Scientist: The target is the VLRF1 release factor domain-containing protein of Candidatus Phosphoribacter hodrii, possibly just one domain of it: MSHRLLEHPEAAVEAGDTVTTVRWDGGGARCEWFRADPLGLVLIRRGGYAVGLARGGVLQTSKAGRRHVQGRTAAGGWSQQRFARRRENQADALVEAVVGHVERILVKGEGGIPDGLVLGGDRALAAAVLADPRCRALRDLPRRELPDLPDPDARVLAEALRRGRSVWIVPVPQPS

The starting design is a 64-residue minibinder: RIVPFKARRIGDEIVVDVDFEELDRLDPEDRAEERAEIAIVAIEAFEEDGDVSYLDLESELDDD

The predicted pose of the binder on its target:
């Protein structure tokens, strides 16, 4: 009848709380189970951000916004220094704004502290957000990182939610 | 019977949307087996196709 792959009685299973490893003749996989509900999402890039709280796969509260971040443009000498300082100030302002949303939605919100986080976008900016004292309650939460997302908006946030809730399966190489 | 799931490839990883409520109804030993079965089916579909876009596996362990 169906000779599905489900008939691998030789498969060796090593199950943990968050990682399951399966090995069989000719293959193997490592499965990452991320079971965080409520789930907090923090997506930040220089061009935009999105913060959300989800429960049962449904966004309960979210905030997304665009940030105009001036790119580098060639100019005369001291103008370049003022321009670089402006870029740094814009990034600091972005982080400050996102920390405010994170605190409102994920720390002090009626939804409570999430059980885990999805982080996406620029790693340095996300780290700066979580380093802020207002985000202290979030720092030790389990997290999942999505570095290759597009600039955040509501659509990207919904995609990050779907990916963050998914089981990630990584094939295990076969040396022999 | 396998808990229904959907799978898709993102980069070198397979991302599987699983019905966690159904999975959580299983006792721990059965749940571990089901998670293993899902992984096997998803990875072999990926190997065969090179691209796993959607699998609706209501196909079933044979009732024995």
């Amino acid at each position: 009848m169906s000779h599905r792959l489900l008939e691998h009685p030789e498969a060796a299973v090593e199950a943990g709380d968050t990682v399951t490893t399966v090995r069989w003749d000719g293959g193997g996989a490592r499965c990452e189970w991320f079971r965080a509900d409520p789930l907090g999402l923090v997506l930040i890039r220089r061009g935009g951000y999105a913060v959300g709280l989800a429960r049962g796969g449904v966004l309960q509260t979210s905030k997304a916004g665009r940030r105009h971040v001036q790119g580098r443009t060639a100019a005369g000498g001291w103008s370049q220094q003022r321009f670089a300082r402006r870029r740094e100030n814009q990034a600091d302002a972005l982080v400050e704004a996102v920390v405010g949303h994170v605190e409102r939605i994920l720390v002090k919100g009626e939804g409570g502290i999430p059980d885990g986080l999805v982080l996406g976008g620029d790693r340095a900016l996300a780290a700066a957000v979580l380093a802020d004292p207002r985000c202290r309650a979030l720092r030790d939460l389990p997290r999942r990182e999505l570095p290759d997302l597009p600039d955040p908006d509501a659509r990207v946030l919904a995609e990050a939610l779907r990916r963050g809730r998914s089981v990630w399966i990584v094939p295990v190489p076969q040396p022999s | 019977r396998i808990v229904p799931f959907k799978a898709r490839r993102i980069g070198d990883e397979i991302v599987v949307d699983v019905d966690f409520e159904e999975l959580d109804r299983l006792d721990p030993e059965d749940r571990a087996e089901e998670r293993a079965e899902i992984a096997i089916v998803a990875i072999e579909a990926f190997e065969e196709d090179g691209d796993v876009s959607y699998l609706d596996l209501e196909s079933e362990l044979d009732d024995d």

Where is the site?

Colleague: It spans the target's N-terminal region, including R4, L5 and H8, the stretch from V22 to R35, and R162 to P171 near the C-terminus. The structures and binding effects are all computed, so they may be mistaken.

Scientist: Take E13R, in the binder's second strand. Does it weaken or strengthen the association?

Colleague: The starting design has no reliable pose, so E13 has no known contacts. The mutation is predicted to strengthen binding, and this mutant becomes the template, our best design so far. R13 lies against target W168. Its long side chain may suit the indole ring, or losing the acid may be what helps.

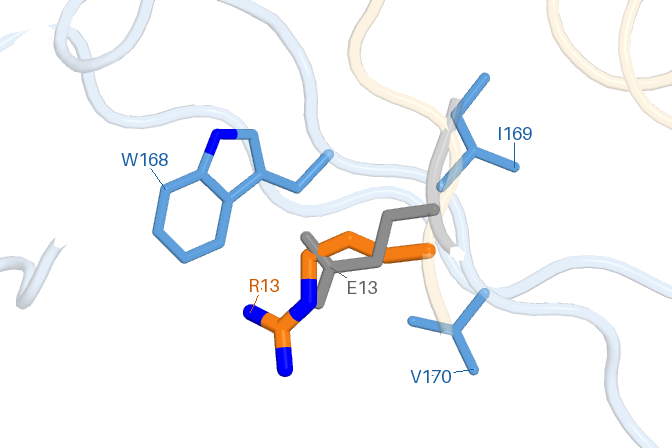
E13R near target W168, I169 and V170, with the old side chain gray, the new one orange and target residues blue. The close-ups each come from a single predicted structure, whose polar contacts are dashed; the discussion ignores those that don't recur across predictions.

Scientist: Binder R8 forms a salt bridge with target E159, close to the like charges of R162 and R163. V41, in the second helix, touches target R4. Do R8I and V41F together cost us anything?

Colleague: No, predicted binding holds, and the template stays. I8 has no lasting contact, while F41 still meets R4. Losing attraction and repulsion together may even out, but the two mutations can't be separated.

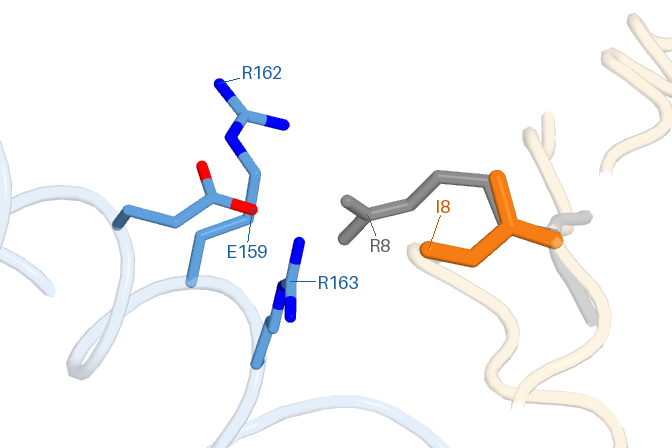
R8I with target E159, R162 and R163.

Scientist: Binder E37 rests against target H3 and R4 and hydrogen-bonds to the backbone of R4 and L5. Tag E37I: better, worse or tie?

Colleague: A predicted tie, so we don't keep it. Isoleucine's side chain can't hydrogen-bond and finds no stable partner. Those bonds apparently add little net strength.

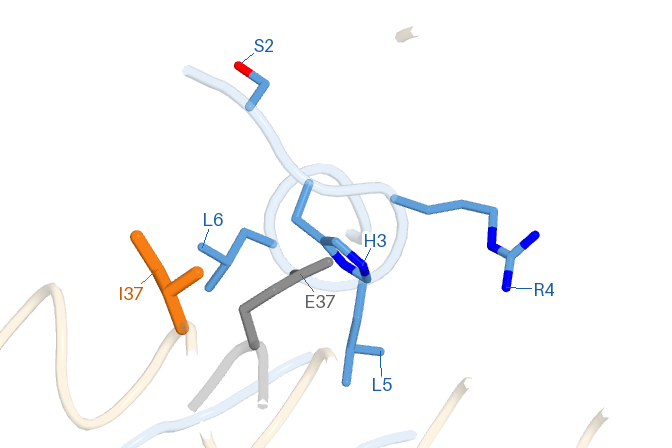
E37I with target residues S2 to L6.

Scientist: L23, in the binder's first helix, touches target W33. I43, in the second, touches W24, A29, I169 and P171. Do L23I and I43Y weaken or strengthen binding?

Colleague: Neither, in the prediction, and the template is unchanged. I23 keeps W33. Y43 gives up I169 but reaches G27 and G28, so the ring may simply trade one surface for another.

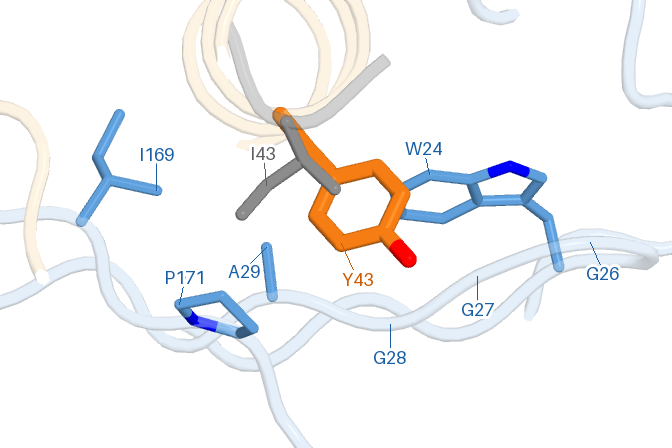
I43Y with target W24, G26 to A29, I169 and P171.

Scientist: V16, in the binder's second strand, pairs backbone to backbone with target V167 and leans on I169. Does V16A cost anything?

Colleague: No, it gains predicted binding and becomes the template. A16 keeps the backbone bond and lets go of I169, while binder V18 now touches V167. Perhaps the smaller side chain lets the strands settle together.

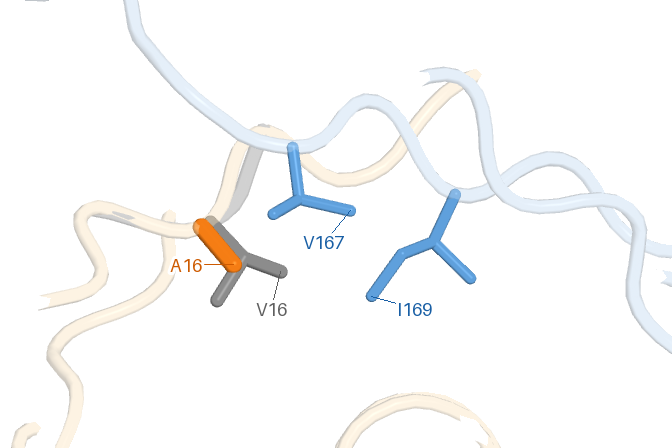
V16A with target V167 and I169.

Scientist: Binder I14 meets target I169 through both a backbone hydrogen bond and its side chain. How would you tag I14A?

Colleague: Worse, as modelled, so I14 stays. The backbone bond survives, but the side-chain contact goes. Binder A36 also loses target V22, and binder E44 its hydrogen bond to W24. Isoleucine probably fills a space that helps seat the helix.

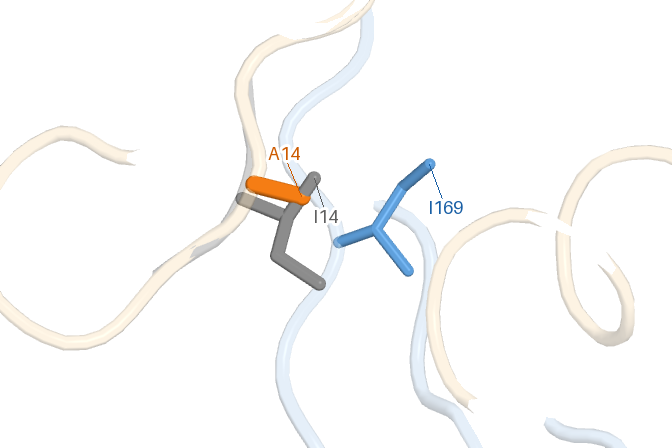
I14A with target I169.

Scientist: Binder D17 lies against target R162, forms a salt bridge with it and hydrogen-bonds to S166. Is D17A weaker or stronger?

Colleague: Neither, by the prediction, and we keep D17. Alanine only grazes S166. Water competes for exposed polar groups, which may be why those bonds are dispensable.

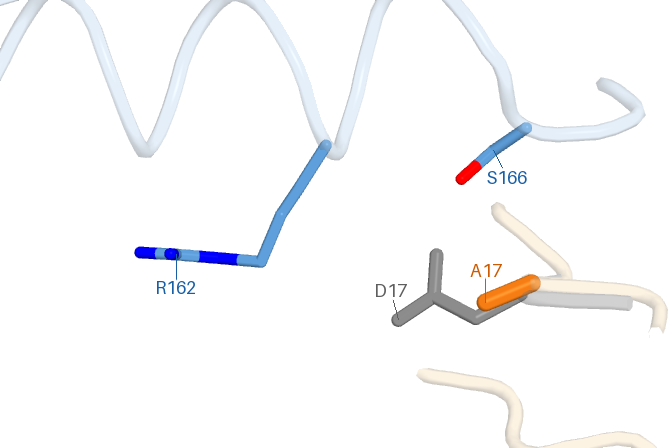
D17A with target R162 and S166.

Scientist: Binder R13 sits on target W168, and E37 contacts H3, R4 and L5. Is there a price for R13Q with E37K?

Colleague: None is predicted, nor any gain, so the template stands. Q13 still covers W168, and K37 touches L5 without the backbone bonds. Unless the effects cancel, position 13 doesn't need a positive charge, and position 37 again looks tolerant.

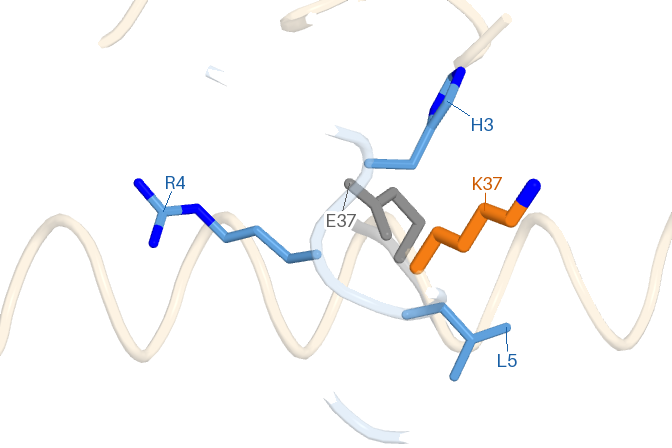
E37K with target H3, R4 and L5.

Scientist: F20, in the binder's first helix, nestles against target W33, R35 and R165. Better, worse or tie for F20H?

Colleague: Predicted better, and it is the new template. H20 stays against W33 and R35, and hydrogen-bonds to R35 and the backbone of R165. A ring with polar nitrogens seems to suit this partly aromatic, partly polar patch.

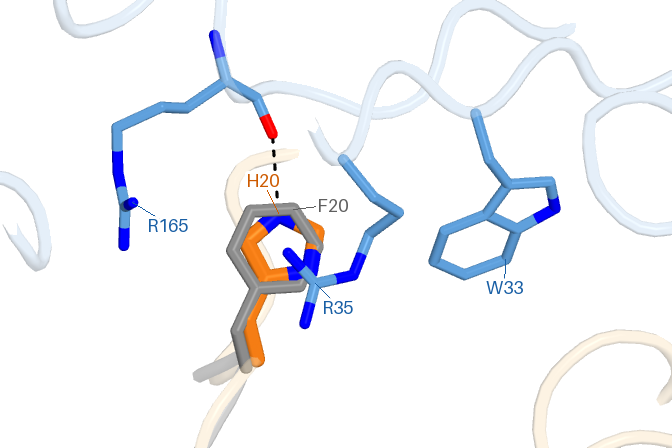
F20H with target W33, R35 and R165.

Scientist: R1, at the binder's tip, just brushes target M1. Does R1Q weaken or strengthen the association?

Colleague: The prediction says neither, so R1 stays. Q1 has no persistent contact, and the position is probably too peripheral to matter.

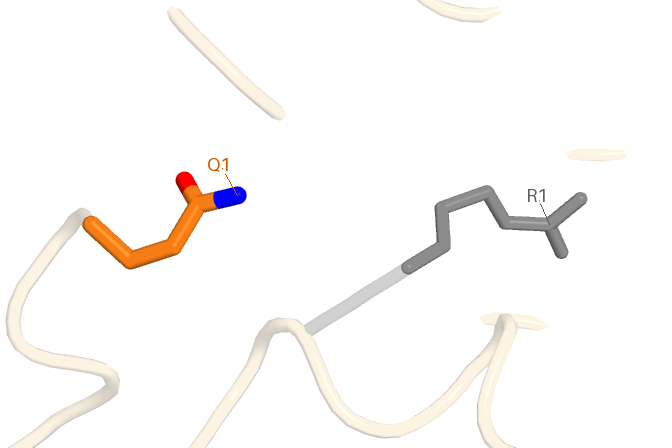
R1Q, with the old binder laid onto the new pose and no target residue near enough to draw.

Scientist: A42, in the binder's second helix, only skims target I169. Does A42F cost us?

Colleague: Yes, predicted binding drops, and we discard it. F42 does press against I169, but binder E44 loses its hydrogen bond to target W24. The ring may nudge the helix out of position.

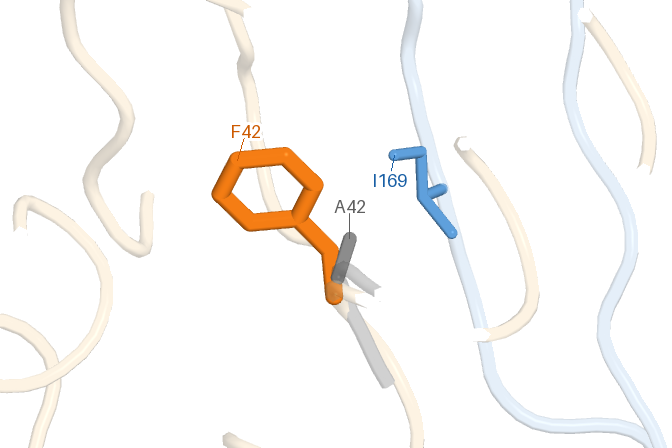
A42F with target I169.

Scientist: Binder I43 touches target W24, A29, I169 and P171. What tag does I43V get?

Colleague: Better, as computed, and we carry it forward. V43 keeps only W24 and P171, and binder E60 now reaches target H3. Valine may fit more comfortably, but tyrosine was tolerated alongside L23I, so simple crowding doesn't explain it.

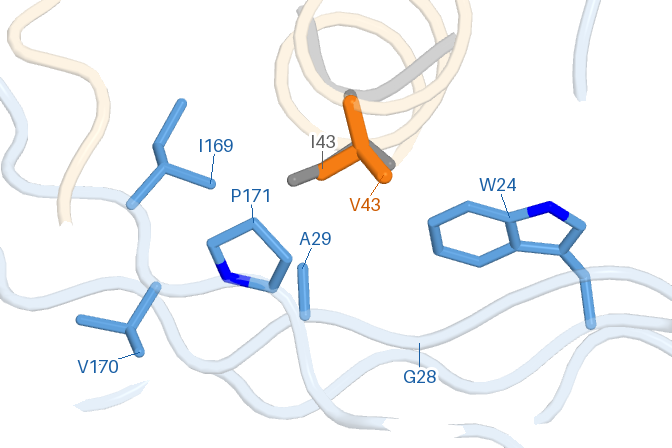
I43V with target W24, G28, A29 and I169 to P171.

Scientist: Binder V41 rests on target R4. Does V41Y weaken or strengthen binding?

Colleague: It is predicted to weaken it, so V41 remains. Y41 still meets R4, while binder H20 loses its packing against target R165, and E60 loses H3. Phenylalanine tied here when paired with R8I, so bulk alone is a doubtful cause, and the contacts offer no clear one.

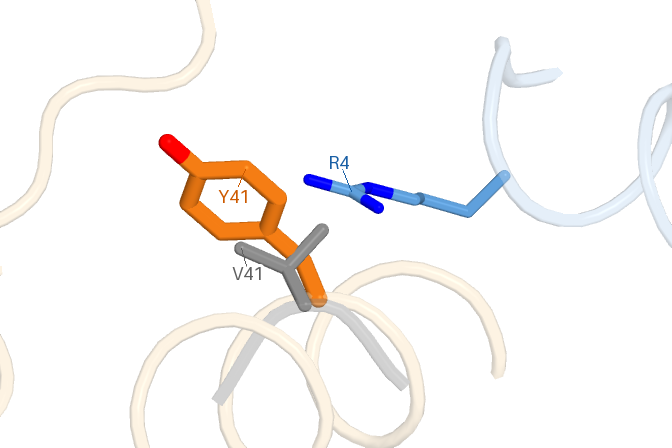
V41Y with target R4.

Scientist: I40, in the binder's second helix, sits against target H8, V22 and W24. Do we lose anything with I40V?

Colleague: No, modelled binding holds, and the template stays. V40 keeps W24 and swaps H8 and V22 for R4. Either branched hydrophobic side chain seems to serve.

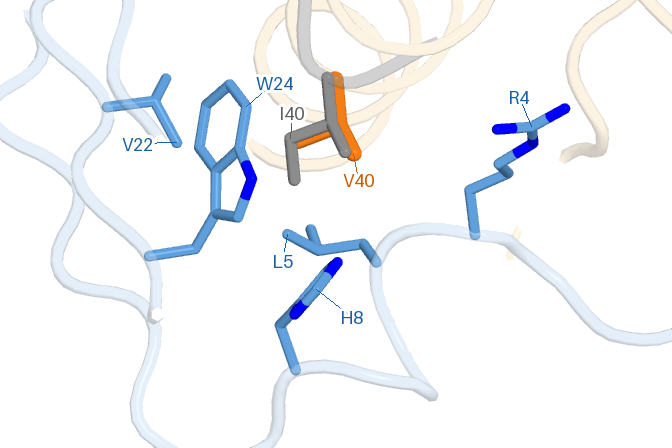
I40V with target R4, L5, H8, V22 and W24.

Scientist: In this template, binder I14 contacts target I169 through the backbone hydrogen bond. How do you tag I14W?

Colleague: Much worse in the prediction, so it is dropped. The bond persists, but the binder's helix shifts its contacts: A36 loses target V22 and I40 loses H8, while V43 gains A29 and F46 gains P171. With alanine also worse, this position seems to need a medium-sized side chain.

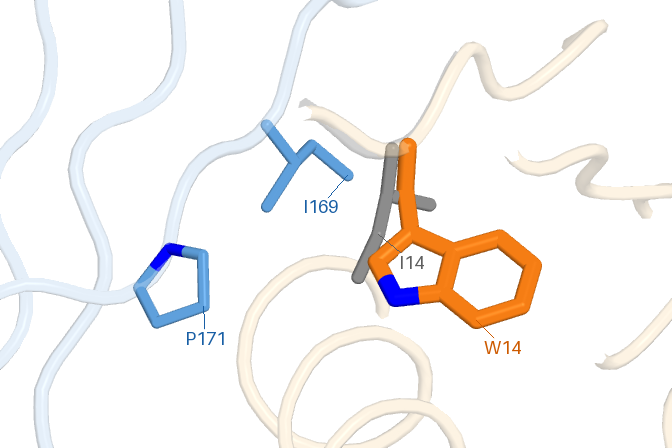
I14W with target I169 and P171.

Scientist: V15, in the binder's second strand, touches target W168. A32, in the second helix, is barely within reach of target V13 and A15. Do V15E and A32L weaken or strengthen the association?

Colleague: Together they are predicted to strengthen it, and both enter the template. E15 keeps W168 and adds a salt bridge to R163, while L32 packs against V13, though binder R8 loses its bridge to target E159. Charge pairing and added hydrophobic contact are both plausible reasons, and neither mutation is tested alone.

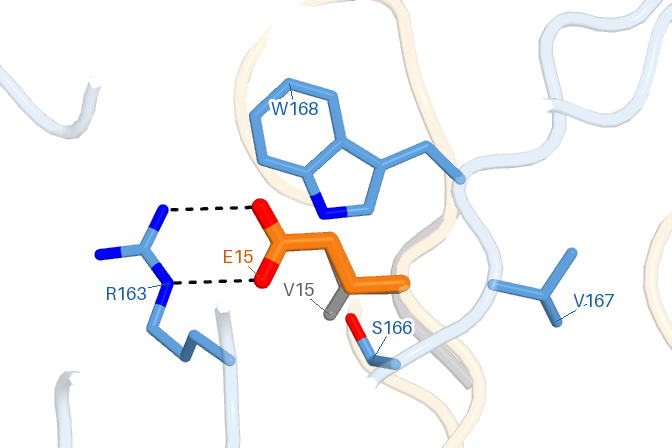
V15E with target R163, S166, V167 and W168.

Scientist: Which design is best overall?

Colleague: That one, carrying E13R, V15E, V16A, F20H, A32L and I43V. It has a confidently modelled interface and far better predicted binding than the start. Its sequence is: RIVPFKARRIGDRIEADVDHEELDRLDPEDRLEERAEIAIVAVEAFEEDGDVSYLDLESELDDD

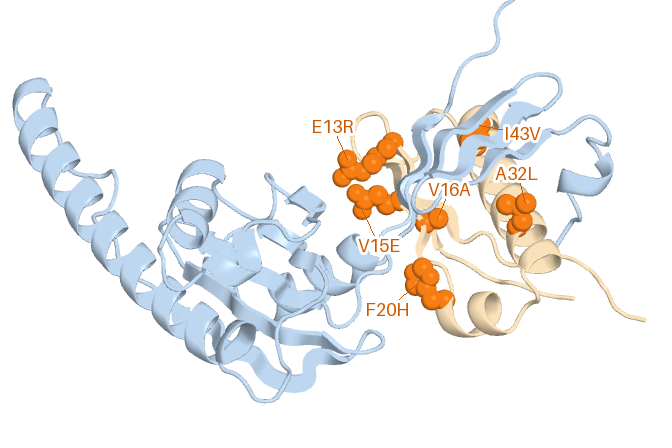
The final complex, with the target pale blue, the binder pale orange and side chains that differ from the start as orange spheres.

Scientist: So what does this target want from a binder?

Colleague: The predictions favor a strand that pairs with target V167 and I169 through the backbone of binder positions 16 and 14, with alanine at 16 and isoleucine at 14. Between and beside them, arginine or perhaps glutamine at 13 covers target W168, and glutamate at 15 reaches R163. Histidine at 20 offers a ring and hydrogen bonds to the patch around target W33 and R35.

Along the second helix, they favor valine at 43 and isoleucine or valine at 40 against target W24, with E44 hydrogen-bonding to it. Leucine at 32 meets target V13, though its benefit is seen only together with E15. Positions 1, 17 and 37 appear forgiving. The choices to avoid, as predicted, are glutamate at 13, tyrosine at 41, phenylalanine at 42, and alanine or especially tryptophan at 14.